Biochemist: Which surface of the target, bacterial Stage V sporulation protein S, does this nanobody cover? Both chains are numbered sequentially, without an antibody scheme.

Target: MELIKVSGNSRTSAVAGAIAGVIREHGEASVQAIGAQAVNQAVKALALAQRYLKRDNLEIYMRAEFVDIEIEDKVRTAIRFLVDSRSVEGLADDEDAIA

Starting nanobody: EVQLVESGGGLVQPGGSLRLSCAASGFRFTRSINIHWVRRAPGKGEELVARLYSYKGSTYYADSVKGRFTISADISKNTAYLQMNSLRVEDTAVYYCAREQRVYDFGGPTSTEFHWGQGTLVTVSS

Predicted structure:
């Protein structure tokens, strides 16, 4: 499963494009954020990626988990979204679908 | 935290078979697992033996092992395998498994990470 690390100053559209690209190629993705600002950007990017993926008749869904990671010899707690996908007929015809 | 442990190596006669296992801990196999088997023979460099990318069902085998070796994975057991048949003296090596993960870092560069096991020795000898 490929990993997407999000920062608090990440552009939502750039992160969403990466999520959609990974889902198209691999069917699933891991999205990781540390801190409130990065989590906010990650959630926004997930919502936007769903709109992109409707064109592919793909619906994404996720669950969140805590993960401890080591940064510069200190342990930080991150939120990791485990993102999966499924095919759903007719999503490409949805008004919210975008390219 | 991420660990891979190989097992199933040993001494076998030419023409024999072995099944190597690669058990993962610290992460779960998913339908998009990317696993490599690599070997290092005495006095030689590394050779990619087999690769499995489970999402697309793609496999790769080195020409030297095609038709004799089969890579597989069992998601429910969190384990990958290398079935080695019709073994030859030239297959003598330490065999390593590795997990490949692409990392897109929006605070840094995109990279590819490999997590390696410690290896298991296969000796093919009369």
């Amino acid at each position: 499963m490929e990993l997407i690390k999000v920062s608090g100053n990440s552009r939502t559209s750039a992160v969403a494009g990466a999520i959609a690209g990974v889902i198209r190629e691999h069917g699933e993705a891991s999205v990781q954020a540390i801190g409130a600002q990065a989590v906010n950007q990650a959630v926004k990017a997930l919502a936007l990626a769903q709109r992109y993926l409707k064109r592919d008749n793909l619906e994404i869904y996720m669950r969140a988990e805590f993960v401890d990671i080591e940064i510069e010899d200190k342990v930080r707690t991150a939120i990791r979204f485990l993102v999966d996908s499924r095919s759903v007929e007719g999503l490409a015809d949805d008004e919210d679908a975008i390219a | 935290e991420v660990q891979l442990v190989e097992s199933g190596g040993g001494l076998v006669q030419p023409g024999g078979s072995l099944r190597l296992s690669c058990a993962a801990s610290g992460f779960r196999f998913t339908r998009s697992i990317n696993i490599h088997w690599v070997r290092r023979a005495p006095g030689k460099g590394e050779e990619l033996v087999a690769r499995l990318y489970s999402y697309k069902g793609s496999t790769y085998y080195a020409d030297s092992v095609k038709g004799r070796f089969t890579i597989s994975a069992d998601i429910s057991k969190n384990t990958a395998y290398l079935q080695m048949n019709s073994l030859r003296v030239e297959d003598t090596a330490v065999y390593y498994c590795a997990r490949e993960q692409r990392v897109y870092d929006f605070g840094g560069p995109t990279s590819t990470e490999f997590h390696w096991g410690q290896g298991t020795l296969v000796t093919v000898s009369s």

Structural biologist: It covers the target's N-terminal strand, a neighbouring helix and an acidic patch at that helix's end. The binder's CDR3 loop pairs with the strand at target L3 and K5, while CDR1 and CDR2 gather around target E25 to E28. All structures and binding changes here are computed predictions rather than measurements.

Biochemist: Start with S32G and Y55R. Binder S32 hydrogen-bonds to target E28, and Y55 lies against target E25, H26 and G27. Is this candidate a better binder?

Structural biologist: No, it is predicted to be far poorer, with no reliable placement on the target. Glycine removes a hydroxyl and arginine replaces an aromatic ring, so either could be responsible. The starting sequence remains our working design.

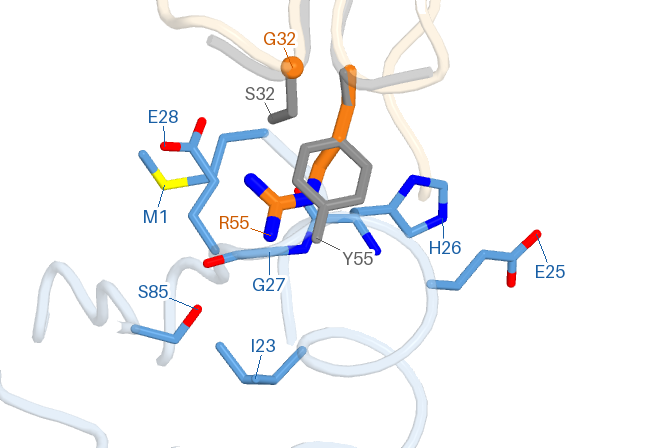
Y55R and S32G, laid onto the earlier pose near target E25 to E28, with old side chains gray, new ones orange and target residues blue. Throughout, dashed lines are the polar contacts of just the one model drawn; only those that persist from model to model count as bonds in the text.

Biochemist: Binder R31 forms salt bridges with target E28 and D84, and Y53 hydrogen-bonds to target E25 and H26. Are R31K and Y53S likely to harm binding?

Structural biologist: No, they are predicted to be neutral, and neither is kept. Lysine retains the D84 bridge but not the E28 one, while serine makes no stable contact. The lost interactions may be dispensable, or the two effects may cancel.

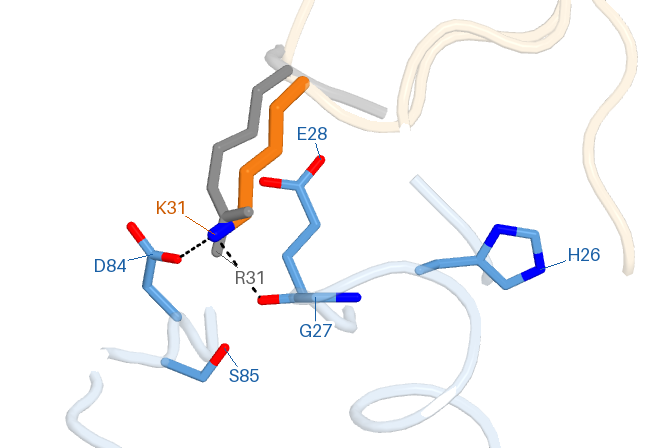
R31K beside target G27, E28, D84 and S85.

Biochemist: What would you expect from S32T with F106E? Binder S32 touches target H26 and E28, and F106 nestles among target I4, A14, V15 and A18.

Structural biologist: Weaker predicted binding. Threonine keeps serine's contacts and adds a hydrogen bond to target M1. Glutamate bonds to target S10 but loses I4, A18 and the backbone pairing with K5. A charge probably suits this hydrophobic patch badly, though the mutations aren't separated.

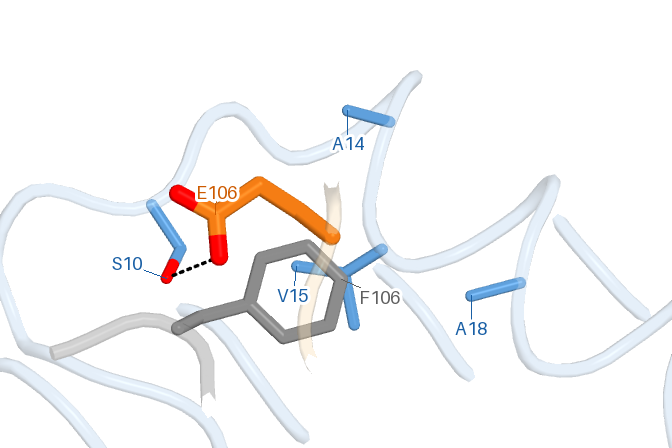
F106E near target S10, A14, V15 and A18, with the old binder laid onto the new pose.

Biochemist: In CDR3, Q101 bonds to the target's M1 backbone, Y104 contacts target E2, I4 and V22, and D105 rests on target K5. Would Q101V, Y104F and D105H be a step backward?

Structural biologist: Yes, modelled binding worsens greatly, and no convincing complex emerges. Removing an amide, a hydroxyl and a negative charge together may strip too much polar complementarity from this stretch.

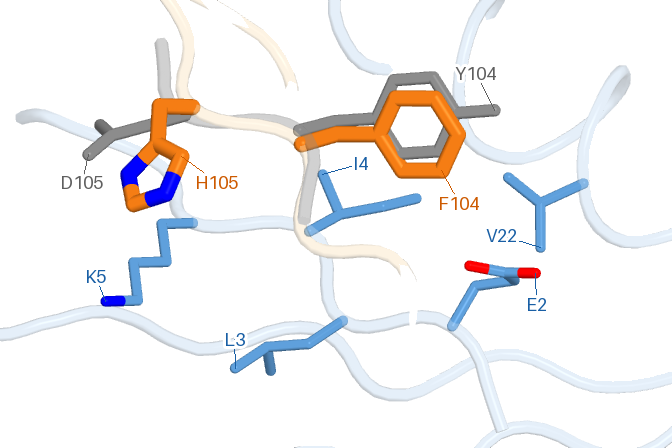
Y104F and D105H with target E2 to K5 and V22.

Biochemist: Binder T30 hydrogen-bonds to target E28, while R102 lies along target E2 and pairs with L3. Does a candidate with T30I and R102K gain or lose affinity?

Structural biologist: It is expected to lose a great deal, and its position becomes uncertain. Isoleucine cannot replace threonine's hydroxyl, a plausible cause, although this pair alone cannot assign blame.

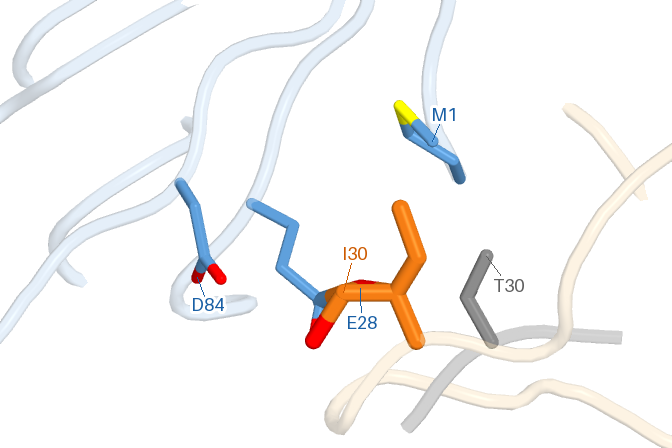
T30I with target M1, E28 and D84.

Biochemist: Is Y53D with Y104K an upgrade? The first tyrosine meets target E25 and H26, the second target E2, I4 and V22.

Structural biologist: No, a large predicted downgrade, without a trustworthy pose. Aspartate may be repelled by target E25, and lysine probably covers the nonpolar I4 and V22 less well than a ring.

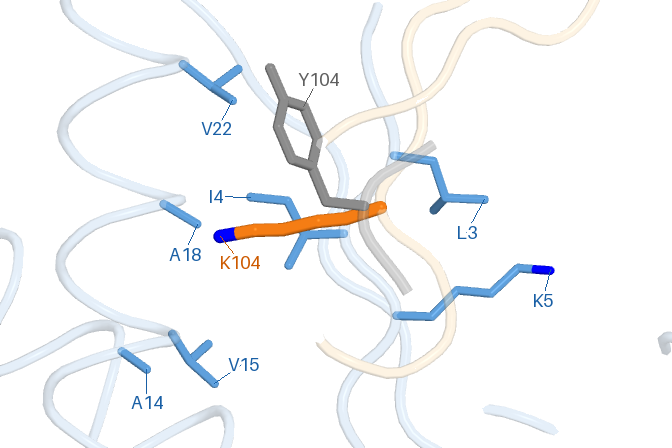
Y104K laid onto the earlier pose, near target I4, A18 and V22.

Biochemist: Take R31K, N34V and K56R. Binder R31 bridges to target E28 and D84, N34 has no stable contact, and K56 grazes target E25. Does this candidate bind better than the working design?

Structural biologist: Yes, it is predicted to, and it becomes the working design. K31 holds target G27, E28 and D84, V34 brushes target H26, and R56 lightly reaches target R24 and E25. Binder S32 also gains a bond to the target's M1 backbone. The loops may sit better, but no single mutation can take credit.

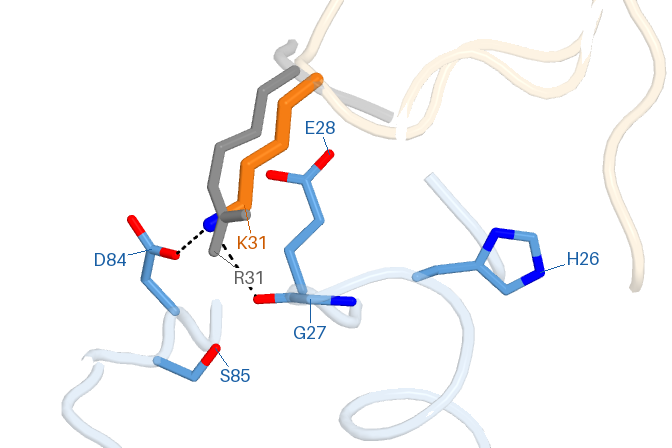
R31K among target H26, G27, E28 and D84.

Biochemist: Are R102L and Y104W likely to be harmful? Both old residues touch target E2 and pair with the target strand, and Y104 also covers its I4 and V22.

Structural biologist: Yes, the prediction is weaker binding. The backbone pairing survives, as do most side-chain contacts, so these explain little. Losing a positive charge beside target E2 could matter, as could tryptophan's bulk.

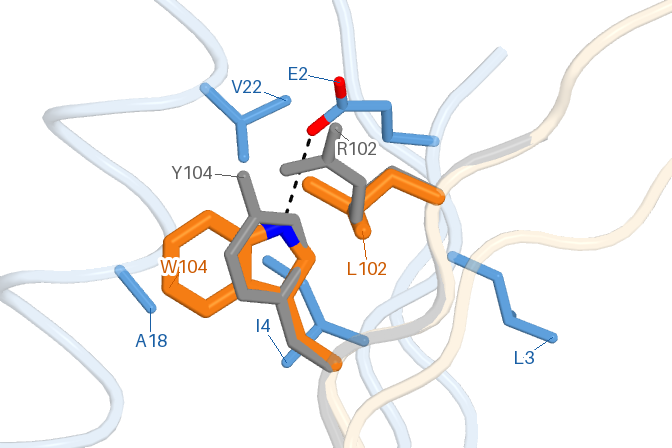
Y104W and R102L with target E2, L3, I4 and V22.

Biochemist: What should Y55Q and R102W do to binding? Binder Y55 covers target E25 to G27, and R102 lies against target E2.

Structural biologist: Weaken it sharply, by the prediction, which settles on no clear arrangement. Glutamine lacks tyrosine's broad face, and tryptophan puts uncharged bulk beside an acid. Either might unseat the binder.

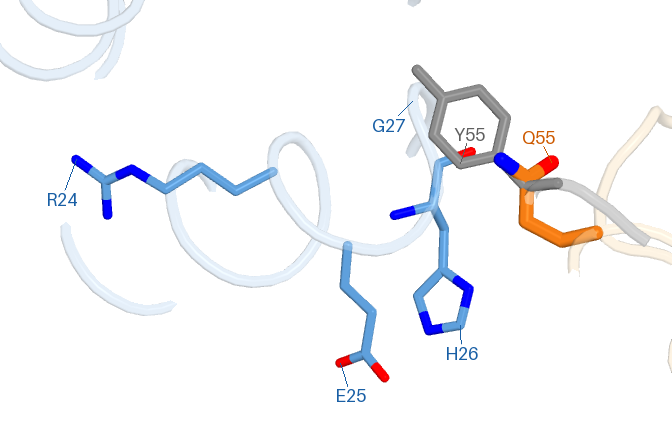
Y55Q beside target R24 to G27.

Biochemist: Would K31Y with Y55H set the binder back? Its K31 forms the salt bridge with target D84, and Y55 sits over the end of the target helix.

Structural biologist: Yes, computed binding is far worse, and the contacts cannot be read reliably. Tyrosine cannot supply that salt bridge, and the smaller histidine may cover the helix end less well.

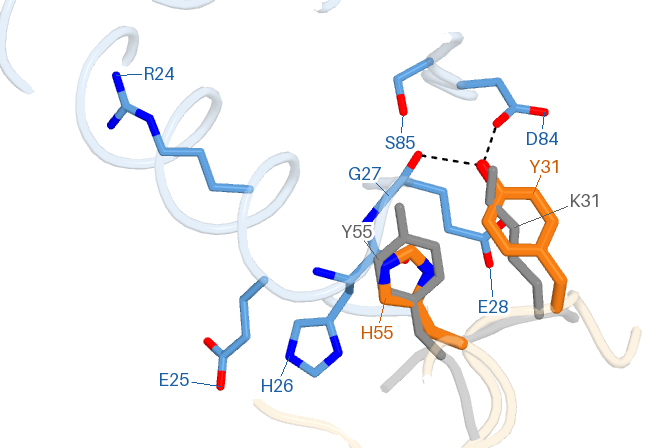
K31Y and Y55H with target R24 to E28 and D84.

Biochemist: Now K31Y comes with V103D. Binder K31 pairs with target D84, and V103 touches target L3 and K5. Is affinity likely to rise or fall?

Structural biologist: It is predicted to fall steeply, with no dependable docking. Besides removing the salt bridge, this candidate swaps a good strand former for a poor one, which may disturb CDR3's pairing.

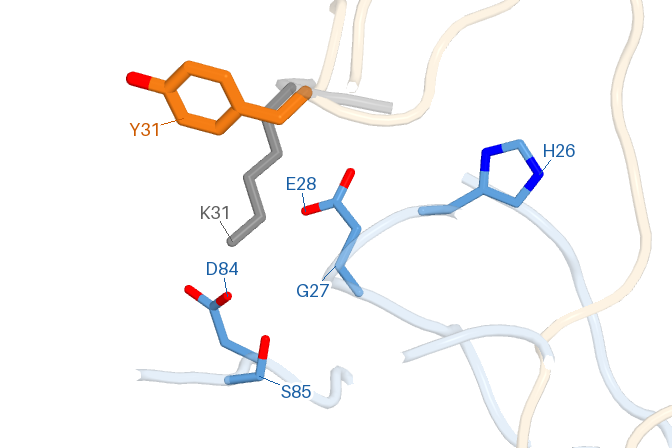
K31Y laid onto the earlier pose, near target G27, E28 and D84.

Biochemist: Is Y53S with R102K an upgrade? In the working design, Y53 only leans on target H26, while R102 contacts target E2 and L3.

Structural biologist: Yes, a predicted upgrade, and both are carried forward. S53 scarcely reaches H26, and K102 preserves the E2 contact and L3 backbone bond. Nothing new in the contacts explains the gain. It does suggest that T30I is the problem in the earlier pairing with R102K, though the background differs.

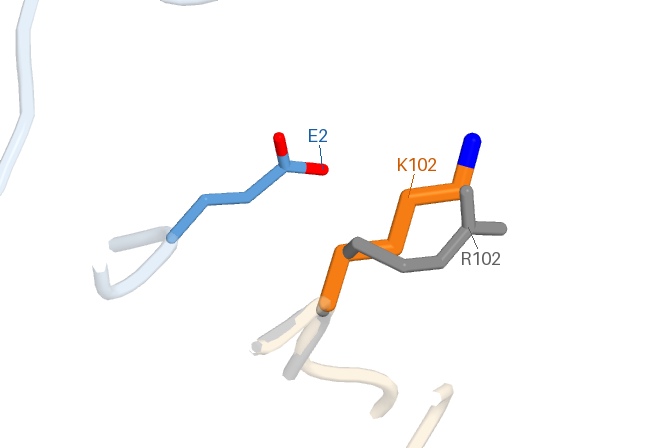
R102K beside target E2.

Biochemist: Binder K31 contacts target G27, E28 and D84, and Y55 spans target E25 to G27. Do K31R and Y55R make a better binder?

Structural biologist: No, a much poorer one in the model. R31 bridges to both E28 and D84, but R55 contacts only target H26, giving up E25 and G27. That lost coverage may outweigh the added salt bridge.

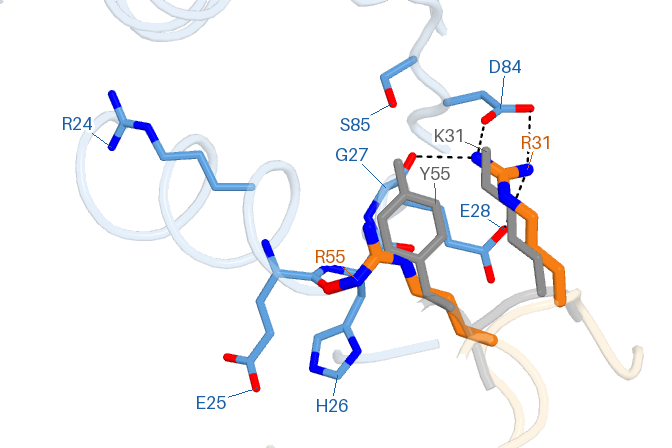
K31R and Y55R with target E25 to E28 and D84.

Biochemist: Neither binder S54 in CDR2 nor T110 in CDR3 steadily touches the target. Are S54A and T110S likely to hurt?

Structural biologist: No, they are predicted to help, and both join the working design. Neither new residue makes a stable contact, and binder E100 now sits near the like-charged target E2. The contacts don't explain the benefit; an effect on loop shape is possible.

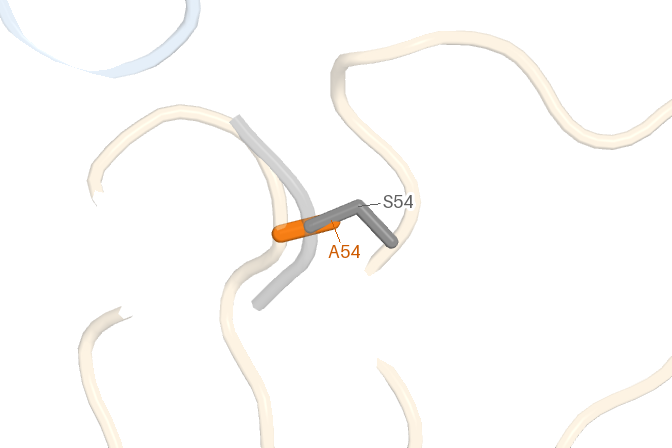
S54A, with no target residue close enough to be drawn.

Biochemist: What do you expect of Y104W with D105Q? Binder Y104 hydrogen-bonds to target E2 and covers I4 and V22, while D105 rests against target K5.

Structural biologist: Binding is expected to weaken. W104 keeps the hydrogen bonds and also reaches target A18, but Q105 only skims K5. Losing the acid beside that lysine may cost something, and tryptophan now appears in two poorer candidates, so it may also fit less well.

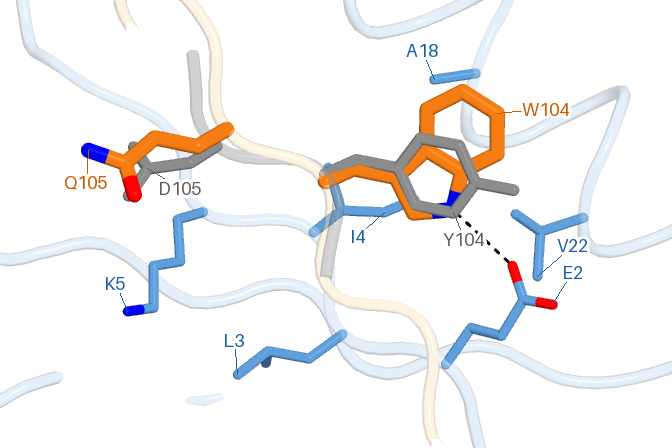
Y104W and D105Q with target E2, I4, K5, A18 and V22.

Biochemist: Would S32Y and Y55W be a step backward? Binder S32 hydrogen-bonds to target M1 and E28, and Y55 lies across target E25 to G27.

Structural biologist: Yes, a long step back in predicted binding, with no well-defined complex. Both side chains grow, and crowding seems especially plausible where the small serine fits between several partners.

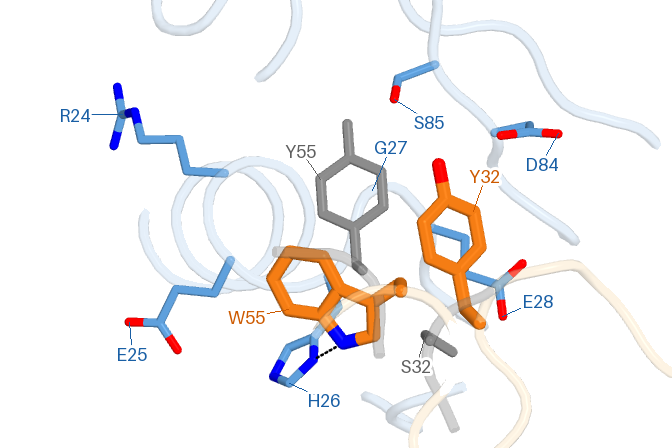
S32Y and Y55W near target R24 to E28.

Biochemist: Consider Y55S, R99I and F106D. Binder Y55 covers the target's helix end, R99 just reaches target M1, and F106 occupies the patch around target V15. Is affinity gained or lost?

Structural biologist: The predicted loss is large, and the pose is unreliable. Removing two aromatic contacts while bringing a charge to a hydrophobic patch is a likely cause. The share due to R99I is unknown.

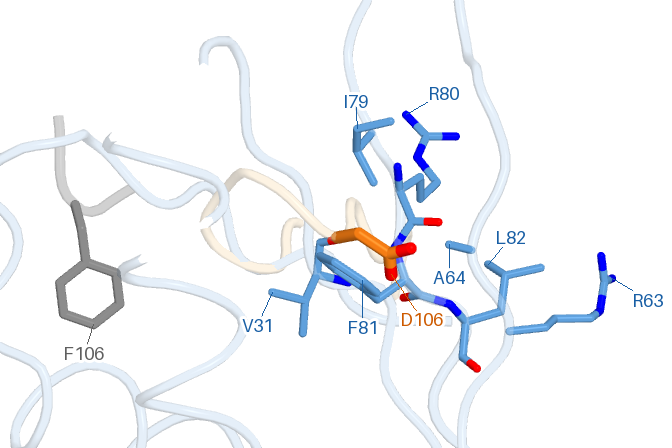
F106D laid onto the earlier pose, with target V31, R63, A64 and I79 to L82.

Biochemist: Is K31R with Y55L an upgrade? Again, binder K31 bridges to target D84 and Y55 contacts target E25, H26 and G27.

Structural biologist: No, it is modelled as a severe downgrade. R31 adds the salt bridge to target E28, but L55 touches only H26. Leucine's hydrophobicity seems no substitute for tyrosine's reach, although K31R could contribute.

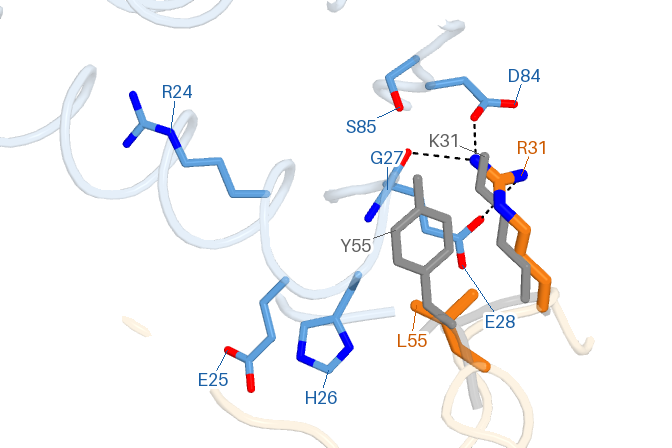
K31R and Y55L with target E25 to E28 and D84.

Biochemist: Which design comes out best overall, and what does this target want from a binder?

Structural biologist: The best carries R31K, N34V, Y53S, S54A, K56R, R102K and T110S. It is predicted to bind far better than the start, with a confidently modelled interface.

Its sequence is: EVQLVESGGGLVQPGGSLRLSCAASGFRFTKSIVIHWVRRAPGKGEELVARLSAYRGSTYYADSVKGRFTISADISKNTAYLQMNSLRVEDTAVYYCAREQKVYDFGGPSSTEFHWGQGTLVTVSS

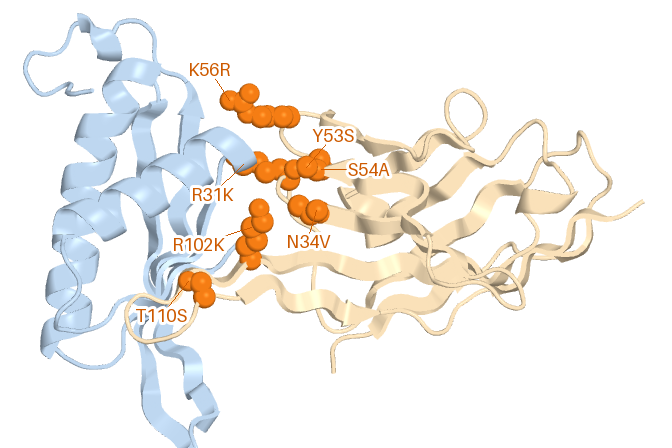
The whole final complex, with the target pale blue, the binder pale orange and side chains that differ from the start as orange spheres.

Structural biologist: The predictions favor a CDR3 whose residues 102 to 106 run along the target's first strand, bonding to the backbone of L3 and K5. That stretch suits a positive residue at 102 beside target E2, valine at 103, tyrosine at 104 over target I4 and V22, aspartate at 105 by target K5, and phenylalanine at 106 on the hydrophobic helix face.

At the acidic patch, they favor small hydroxyl residues at binder 30 and 32 for target E28, lysine at 31 for target D84, and tyrosine at 55 across target E25 to G27. Binder R56 forms a salt bridge with target E25 in the final design, while position 53 needs no ring.

Because the mutations come in groups, each preference is an inference. Still, the predictions argue against replacing binder Y55 or Y104, putting acids at 103 or 106, or removing the positive charge at 31 or 102. They favor keeping the aromatic contacts and backbone pairing intact, with conservative swaps among the charged residues and other changes confined to the rim.